# Antibody variants against an ArsR family regulator

The target is an ArsR family transcriptional regulator from Hyphomicrobiales.

Target sequence (residues cited without a prefix): MNFEEFSARDARLIMLKGLAREVDGALNETLLTALLRTFGHNRSRDYVRTQIRKLEELGAVTVTEAGSVLIASITRAGVDHVERRSVIEGVDRPSPGA

Starting Fv (heavy chain H:, light chain L:, each numbered sequentially): VH: EVQLVESGGGLVQPGGSLRLSCAASGFDFDNFSMNWVRQAPGKGLEWVGEIKSIFNGGTTHYAESVKGRFTISRDDSKNSLYLQMNSLKTEDTAVYYCARRPPFFLIKLAKGGGNDPWGQGTTVTVSS VL: DIVMTQTPLSLSVTPGQPASISCKSSQSLLFRYGHNLLNWVLQKPGQSPQRLIYEASNRFSGVPDRFSGSGSGTDFTLKISRVEAEDVGVYYCMQDLRRPTFGQGTKLEIK

All structures and shifts in binding described here come from computation, not measurement.

## The heavy-chain loops and CDR-L1

Q: H:Asn31 in CDR-H1 rests against Thr30. Is predicted binding preserved, improved, or reduced following H:p.Asn31Arg?

A: Preserved. Arginine keeps the Thr30 contact but sits near the like-charged Arg45, apparently at no net cost. The start remains the working design.

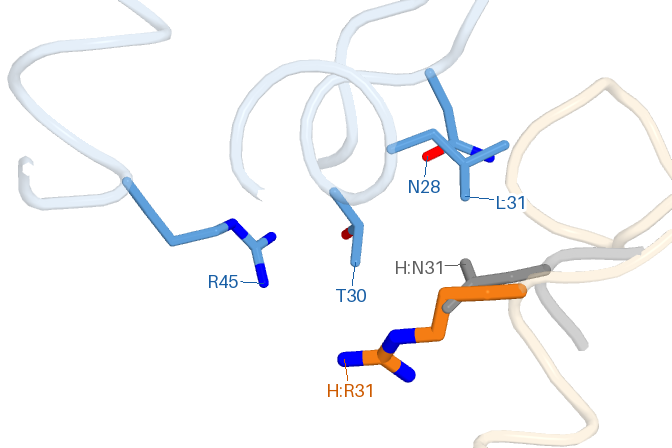
H:p.Asn31Arg near Thr30 and Arg45, with the old side chain gray, the new one orange and target residues blue. Throughout, dashed lines are the polar contacts of just the one model drawn; only those that persist from model to model count as bonds in the text.

Q: In CDR-L1, L:Phe31 touches Glu22 and Val23, while L:Tyr33 touches Ala20, Val82 and Glu83. Is combining L:p.Phe31Ile with L:p.Tyr33Leu neutral for binding?

A: No, it is predicted to be detrimental. L:Ile31 only grazes Arg21, and L:Leu33 meets Ala20, Arg21 and Val82. Lost packing on the Glu22–Val23 loop may be responsible, but this trial cannot separate the changes.

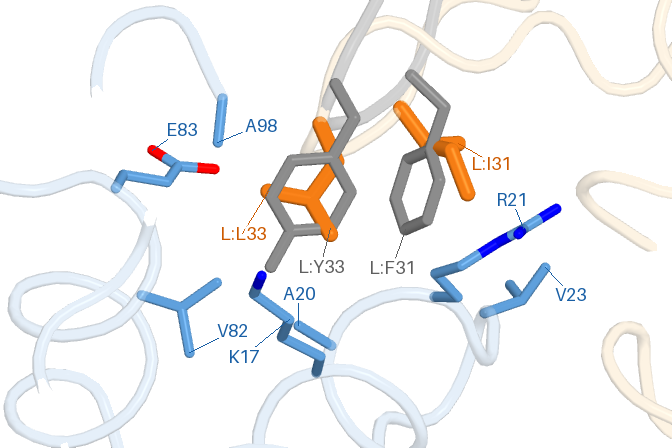
L:p.Phe31Ile and L:p.Tyr33Leu with Ala20, Arg21, Val23 and Val82.

Q: H:Phe105 in CDR-H3 lies against Leu31, Ala34 and Leu35. What would you expect H:p.Phe105Lys to do to binding, if anything?

A: Weaken it greatly, the prediction says. The variant cannot be placed reliably, but a charged side chain probably suits this hydrophobic helix face poorly.

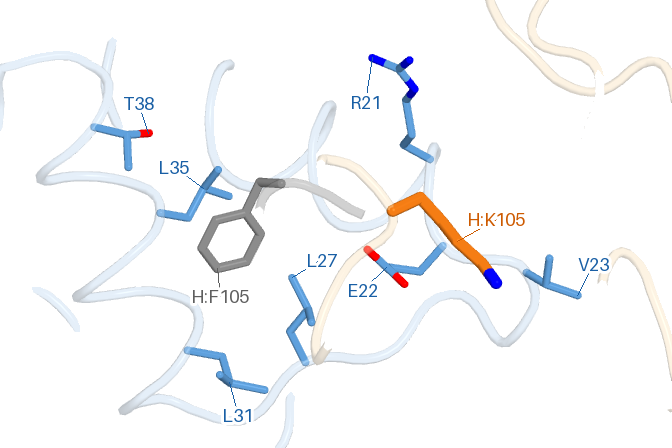
H:p.Phe105Lys laid onto the earlier pose, near Leu31 and Leu35.

Q: In CDR-H2, H:Phe55 contacts Asn28 and Val69, and H:Asn56 brushes Ala26, Asn28 and Ile71. With H:p.Phe55His and H:p.Asn56Ser, does the binder hold on as well as before?

A: Yes, about as well in the model, and neither change is kept. Histidine retains both contacts and adds Ile71, which serine just reaches. One flat ring seems able to replace another here.

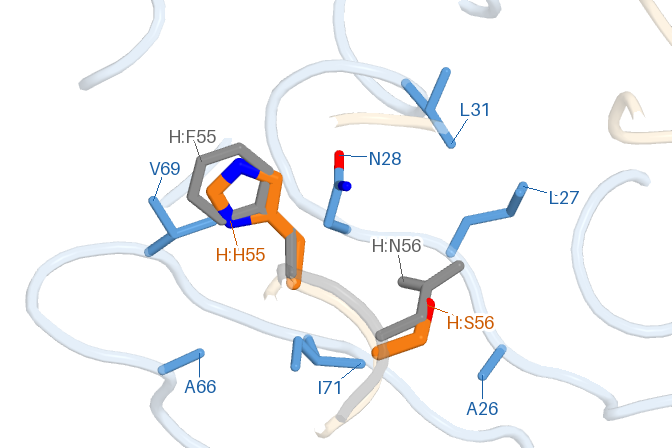
H:p.Phe55His and H:p.Asn56Ser with Asn28, Val69 and Ile71.

Q: L:Arg32 hydrogen-bonds to the Ala20 backbone and leans on Ala20 and Val79. True or false: the L:p.Arg32Lys variant would outperform the working design.

A: False, it is predicted to underperform. Lysine keeps only Val79. Since the charge is unchanged, arginine's reach and hydrogen-bonding guanidinium group probably make the difference.

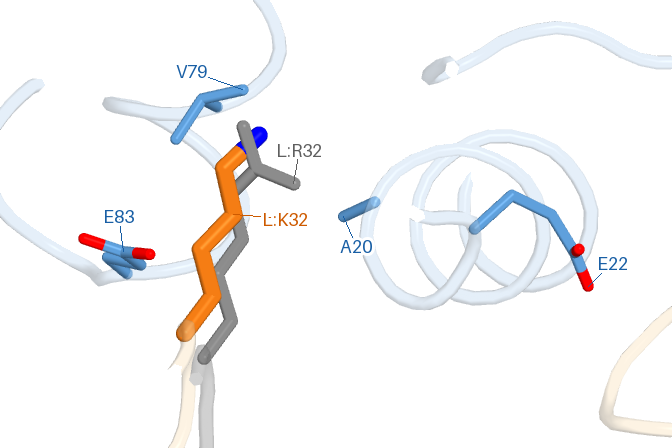
L:p.Arg32Lys beside Ala20 and Val79.

Q: L:Phe31 covers Glu22 and Val23. Does L:p.Phe31Tyr leave binding preserved, improved, or reduced?

A: Reduced, by prediction. The extra hydroxyl may be hard to accommodate, but without a dependable pose the contacts cannot explain the loss.

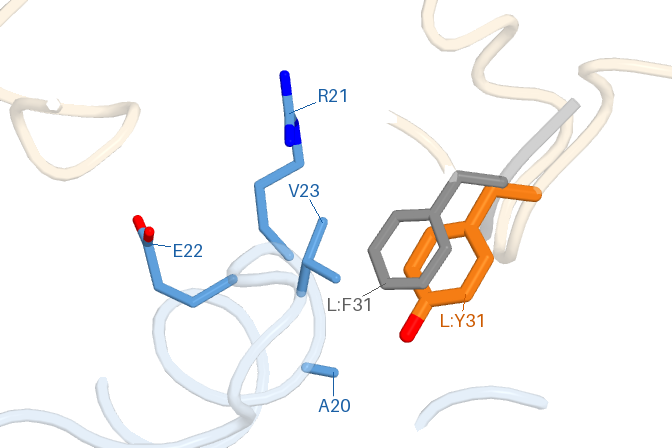
L:p.Phe31Tyr beside Glu22 and Val23.

## CDR-H3 and CDR-H1 along the Thr30–Phe39 stretch

Q: H:Leu106 makes no lasting contact with the target. Is H:p.Leu106Ile neutral as far as binding goes?

A: Yes, it is computed to be neutral and is not kept. Isoleucine also lacks a steady partner, which likely explains the tie, although H:Pro103 now touches Leu27.

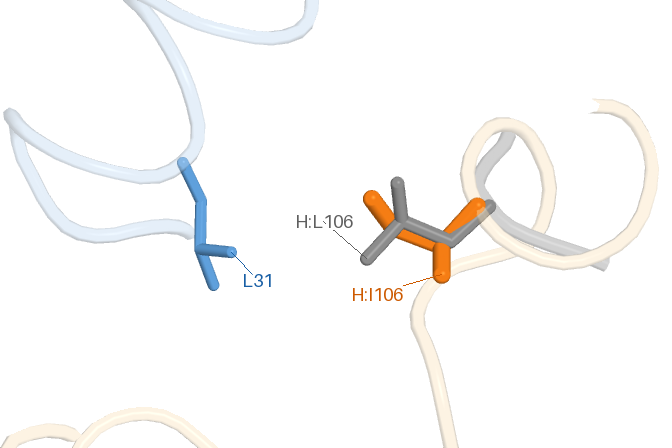
H:p.Leu106Ile with the target's Leu31.

Q: H:Leu109 sits against Thr38. What effect, if any, would you expect from H:p.Leu109Tyr?

A: Stronger binding is predicted, and the change joins the working design. Tyrosine spans Thr38 and Phe39, while H:Pro103 gains Leu27 and L:Arg32 hydrogen-bonds to the Glu22 backbone. The benefit may come from the larger ring or from these adjustments elsewhere.

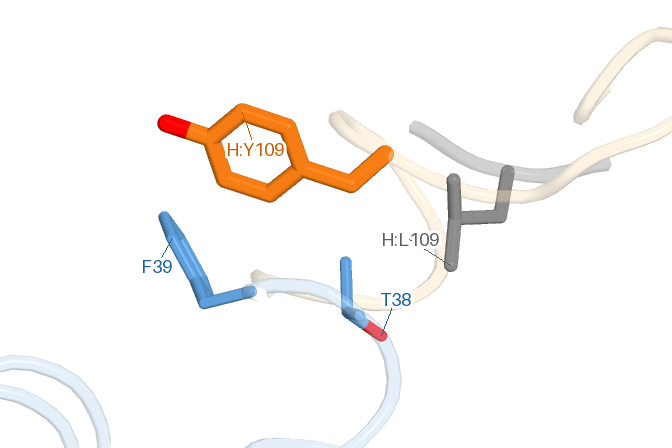
H:p.Leu109Tyr beside Thr38 and Phe39.

Q: H:Asn31 now hydrogen-bonds to Asn28 and touches Thr30 and Leu31. Does the H:p.Asn31Leu variant still hold the target as well?

A: No, its modelled hold is weaker. Leucine keeps only Thr30, and H:Pro103 loses Leu27. A likely cause is that a hydrocarbon side chain cannot replace the amide's hydrogen bond.

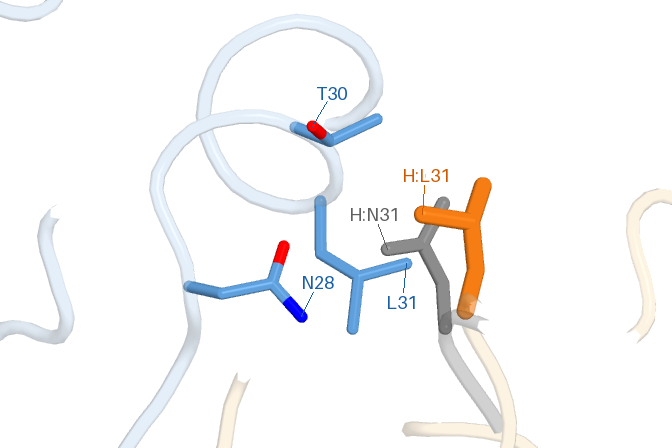
H:p.Asn31Leu with the target's Asn28, Thr30 and Leu31.

## Around Arg21 and Glu22

Q: L:Tyr33 contacts Ala20, Arg21, Val82 and Glu83. True or false: L:p.Tyr33Leu alone would beat the working design.

A: True, by a large predicted margin, and it is carried forward. Leucine nestles against Val82 and Glu83, and its backbone hydrogen-bonds to Glu83. The smaller side chain may let the loop settle closer. This points to L:p.Phe31Ile as the liability in the earlier pair, though the background differs.

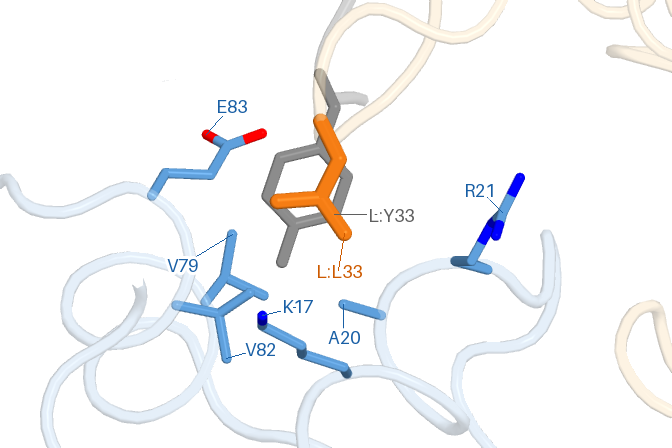
L:p.Tyr33Leu among Ala20, Arg21, Val82 and Glu83.

Q: H:Phe104 rests on Arg21, with a backbone hydrogen bond to Glu22. Is binding preserved, improved, or reduced following H:p.Phe104Ser?

A: Preserved in the prediction, so phenylalanine stays. Serine keeps the backbone bond and adds hydrogen bonds to Arg21 and Glu22, while L:Leu33 loses its packing against Glu83. Polar contacts plausibly compensate for the missing ring.

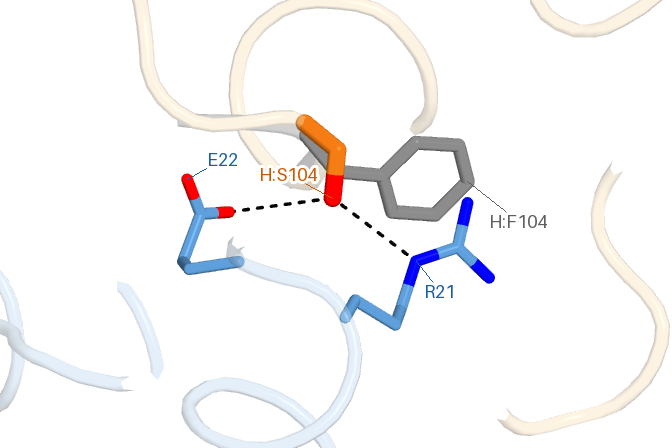
H:p.Phe104Ser beside Arg21 and Glu22.

Q: H:Asn31 bonds to Asn28 and touches Thr30 and Leu31, and L:Phe31 lies on Glu22 and Val23. Is H:p.Asn31Leu plus L:p.Phe31His a neutral combination?

A: No, it is predicted to be highly detrimental. H:Leu31 keeps the packing but not the hydrogen bond. L:His31 touches Val23 and bonds to its backbone but leaves Glu22. Both losses may count, although only the heavy-chain change has been tried alone.

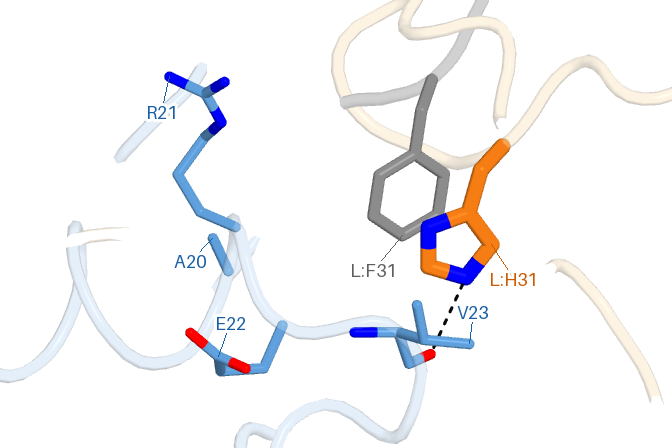
L:p.Phe31His beside Glu22 and Val23.

Q: H:Pro103 touches Leu31, while L:His35 lies against Arg21 and hydrogen-bonds to it. What would you expect H:p.Pro103His with L:p.His35Ile to do to binding?

A: Strengthen it, according to the model, and both enter the working design. H:His103 keeps Leu31 and hydrogen-bonds to Glu22, while L:Ile35 retains only the packing on Arg21. H:Phe55 shifts from Val69 to Ala26, Leu27 and Leu31, and H:Phe104 loses its backbone bond to Glu22. The new bond and repacking may outweigh the losses, but neither change can be credited alone.

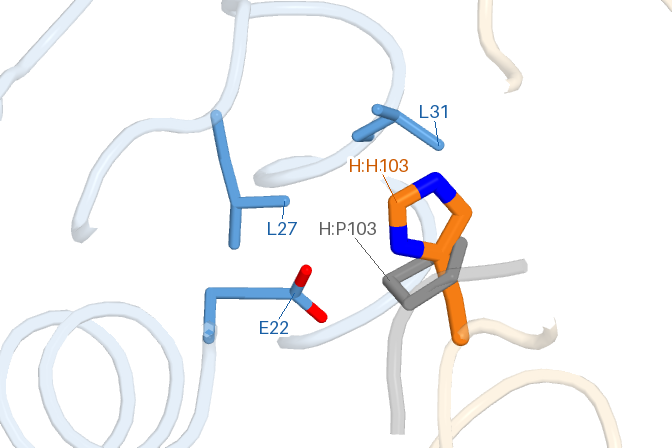
H:p.Pro103His with Glu22, Leu27 and Leu31.

## The surface near Thr38 and Phe39

Q: H:Tyr109 now lies against Arg37 and Thr38. Does the binder hold on as well after the reversal H:p.Tyr109Leu?

A: Yes, the predicted hold is about equal, and tyrosine stays. Leucine touches only Thr38, while H:Lys108 picks up Phe39. Tyrosine's earlier advantage seems to depend on its surroundings.

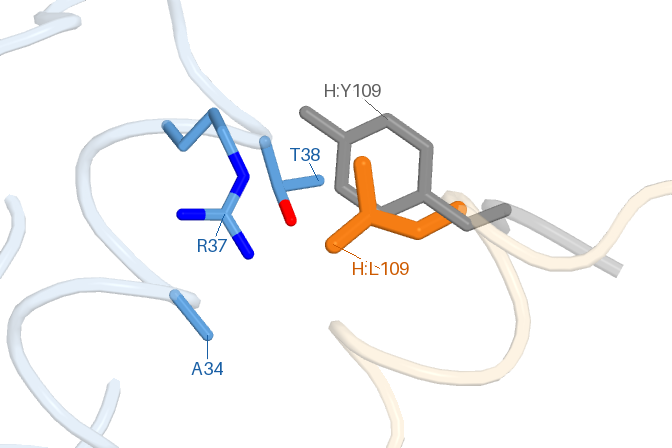
H:p.Tyr109Leu beside Arg37 and Thr38.

Q: H:Phe104 contacts Gly18, Arg21 and Phe39. L:Arg32 bonds to the Ala20 and Glu22 backbones and touches Ala20 and Val79. True or false: H:p.Phe104Glu with L:p.Arg32Leu would outperform the working design.

A: False, it is predicted to fall far short. The binder adopts a different pose, with H:Glu104 forming a salt bridge to Arg21 and L:Leu32 meeting Ile14, Lys17 and Phe39. Losing arginine's backbone bonds may unseat CDR-L1, though the glutamate could also contribute.

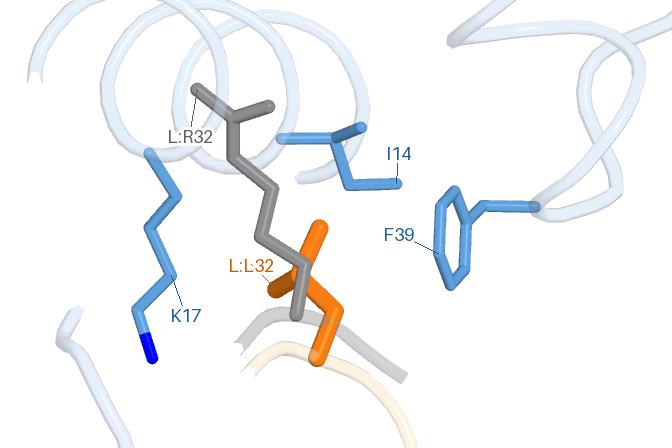
L:p.Arg32Leu near Ile14, Lys17 and Phe39, with the old binder laid onto the new pose.

Q: With H:Phe104 still against Gly18, Arg21 and Phe39, is binding preserved, improved, or reduced following H:p.Phe104Arg?

A: Reduced, as modelled. Arginine hydrogen-bonds to the Arg21 backbone but gives up the ring's packing, and H:Phe55 slips off Ala26, Leu27 and Leu31. Since serine is tolerated in an earlier background, a long, positive side chain beside Arg21 may be the problem.

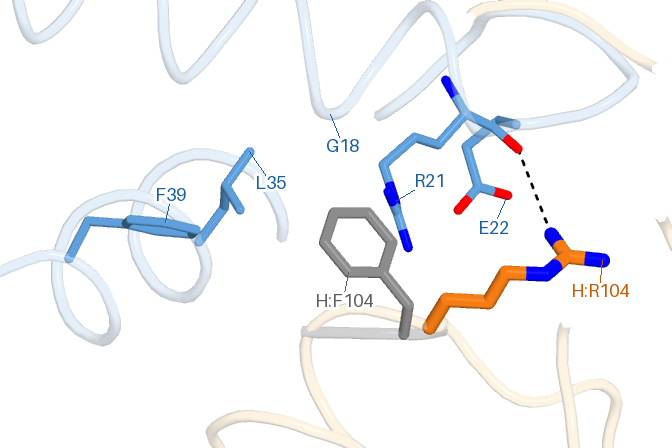
H:p.Phe104Arg among Gly18, Arg21 and Phe39.

## The whole interface

The best design carries H:p.Pro103His, H:p.Leu109Tyr, L:p.Tyr33Leu and L:p.His35Ile. Its interface is modelled with confidence, and it is predicted to bind far better than the start.

Its sequence: VH: EVQLVESGGGLVQPGGSLRLSCAASGFDFDNFSMNWVRQAPGKGLEWVGEIKSIFNGGTTHYAESVKGRFTISRDDSKNSLYLQMNSLKTEDTAVYYCARRPHFFLIKYAKGGGNDPWGQGTTVTVSS VL: DIVMTQTPLSLSVTPGQPASISCKSSQSLLFRLGINLLNWVLQKPGQSPQRLIYEASNRFSGVPDRFSGSGSGTDFTLKISRVEAEDVGVYYCMQDLRRPTFGQGTKLEIK

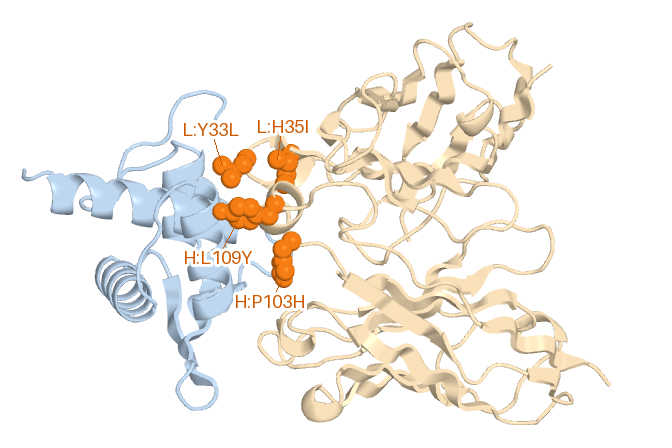
The final complex, with the target pale blue, the binder pale orange and side chains that differ from the start as orange spheres.

In the heavy chain, the predictions favor a hydrophobic H:Phe105 against Leu27, Leu31, Ala34 and Leu35, a ring at H:55, and a polar side chain at H:31. H:104 accepts phenylalanine or, where tried, serine, and tyrosine at H:109 matches or beats leucine. Salt bridges from H:Lys52 to Asp24 and from L:Glu55 to Arg21 appear in both the starting and best designs, but no trial tests them.

In CDR-L1, they favor phenylalanine at L:31 over Glu22 and Val23, arginine at L:32 to reach the target's backbone, and a compact leucine at L:33 beside Val82. L:Ile35 and H:His103 are favored as a pair.

They disfavor lysine at H:105, arginine at H:104, leucine at H:31, and every tested variant that replaces L:Phe31 or L:Arg32, even with a close chemical relative.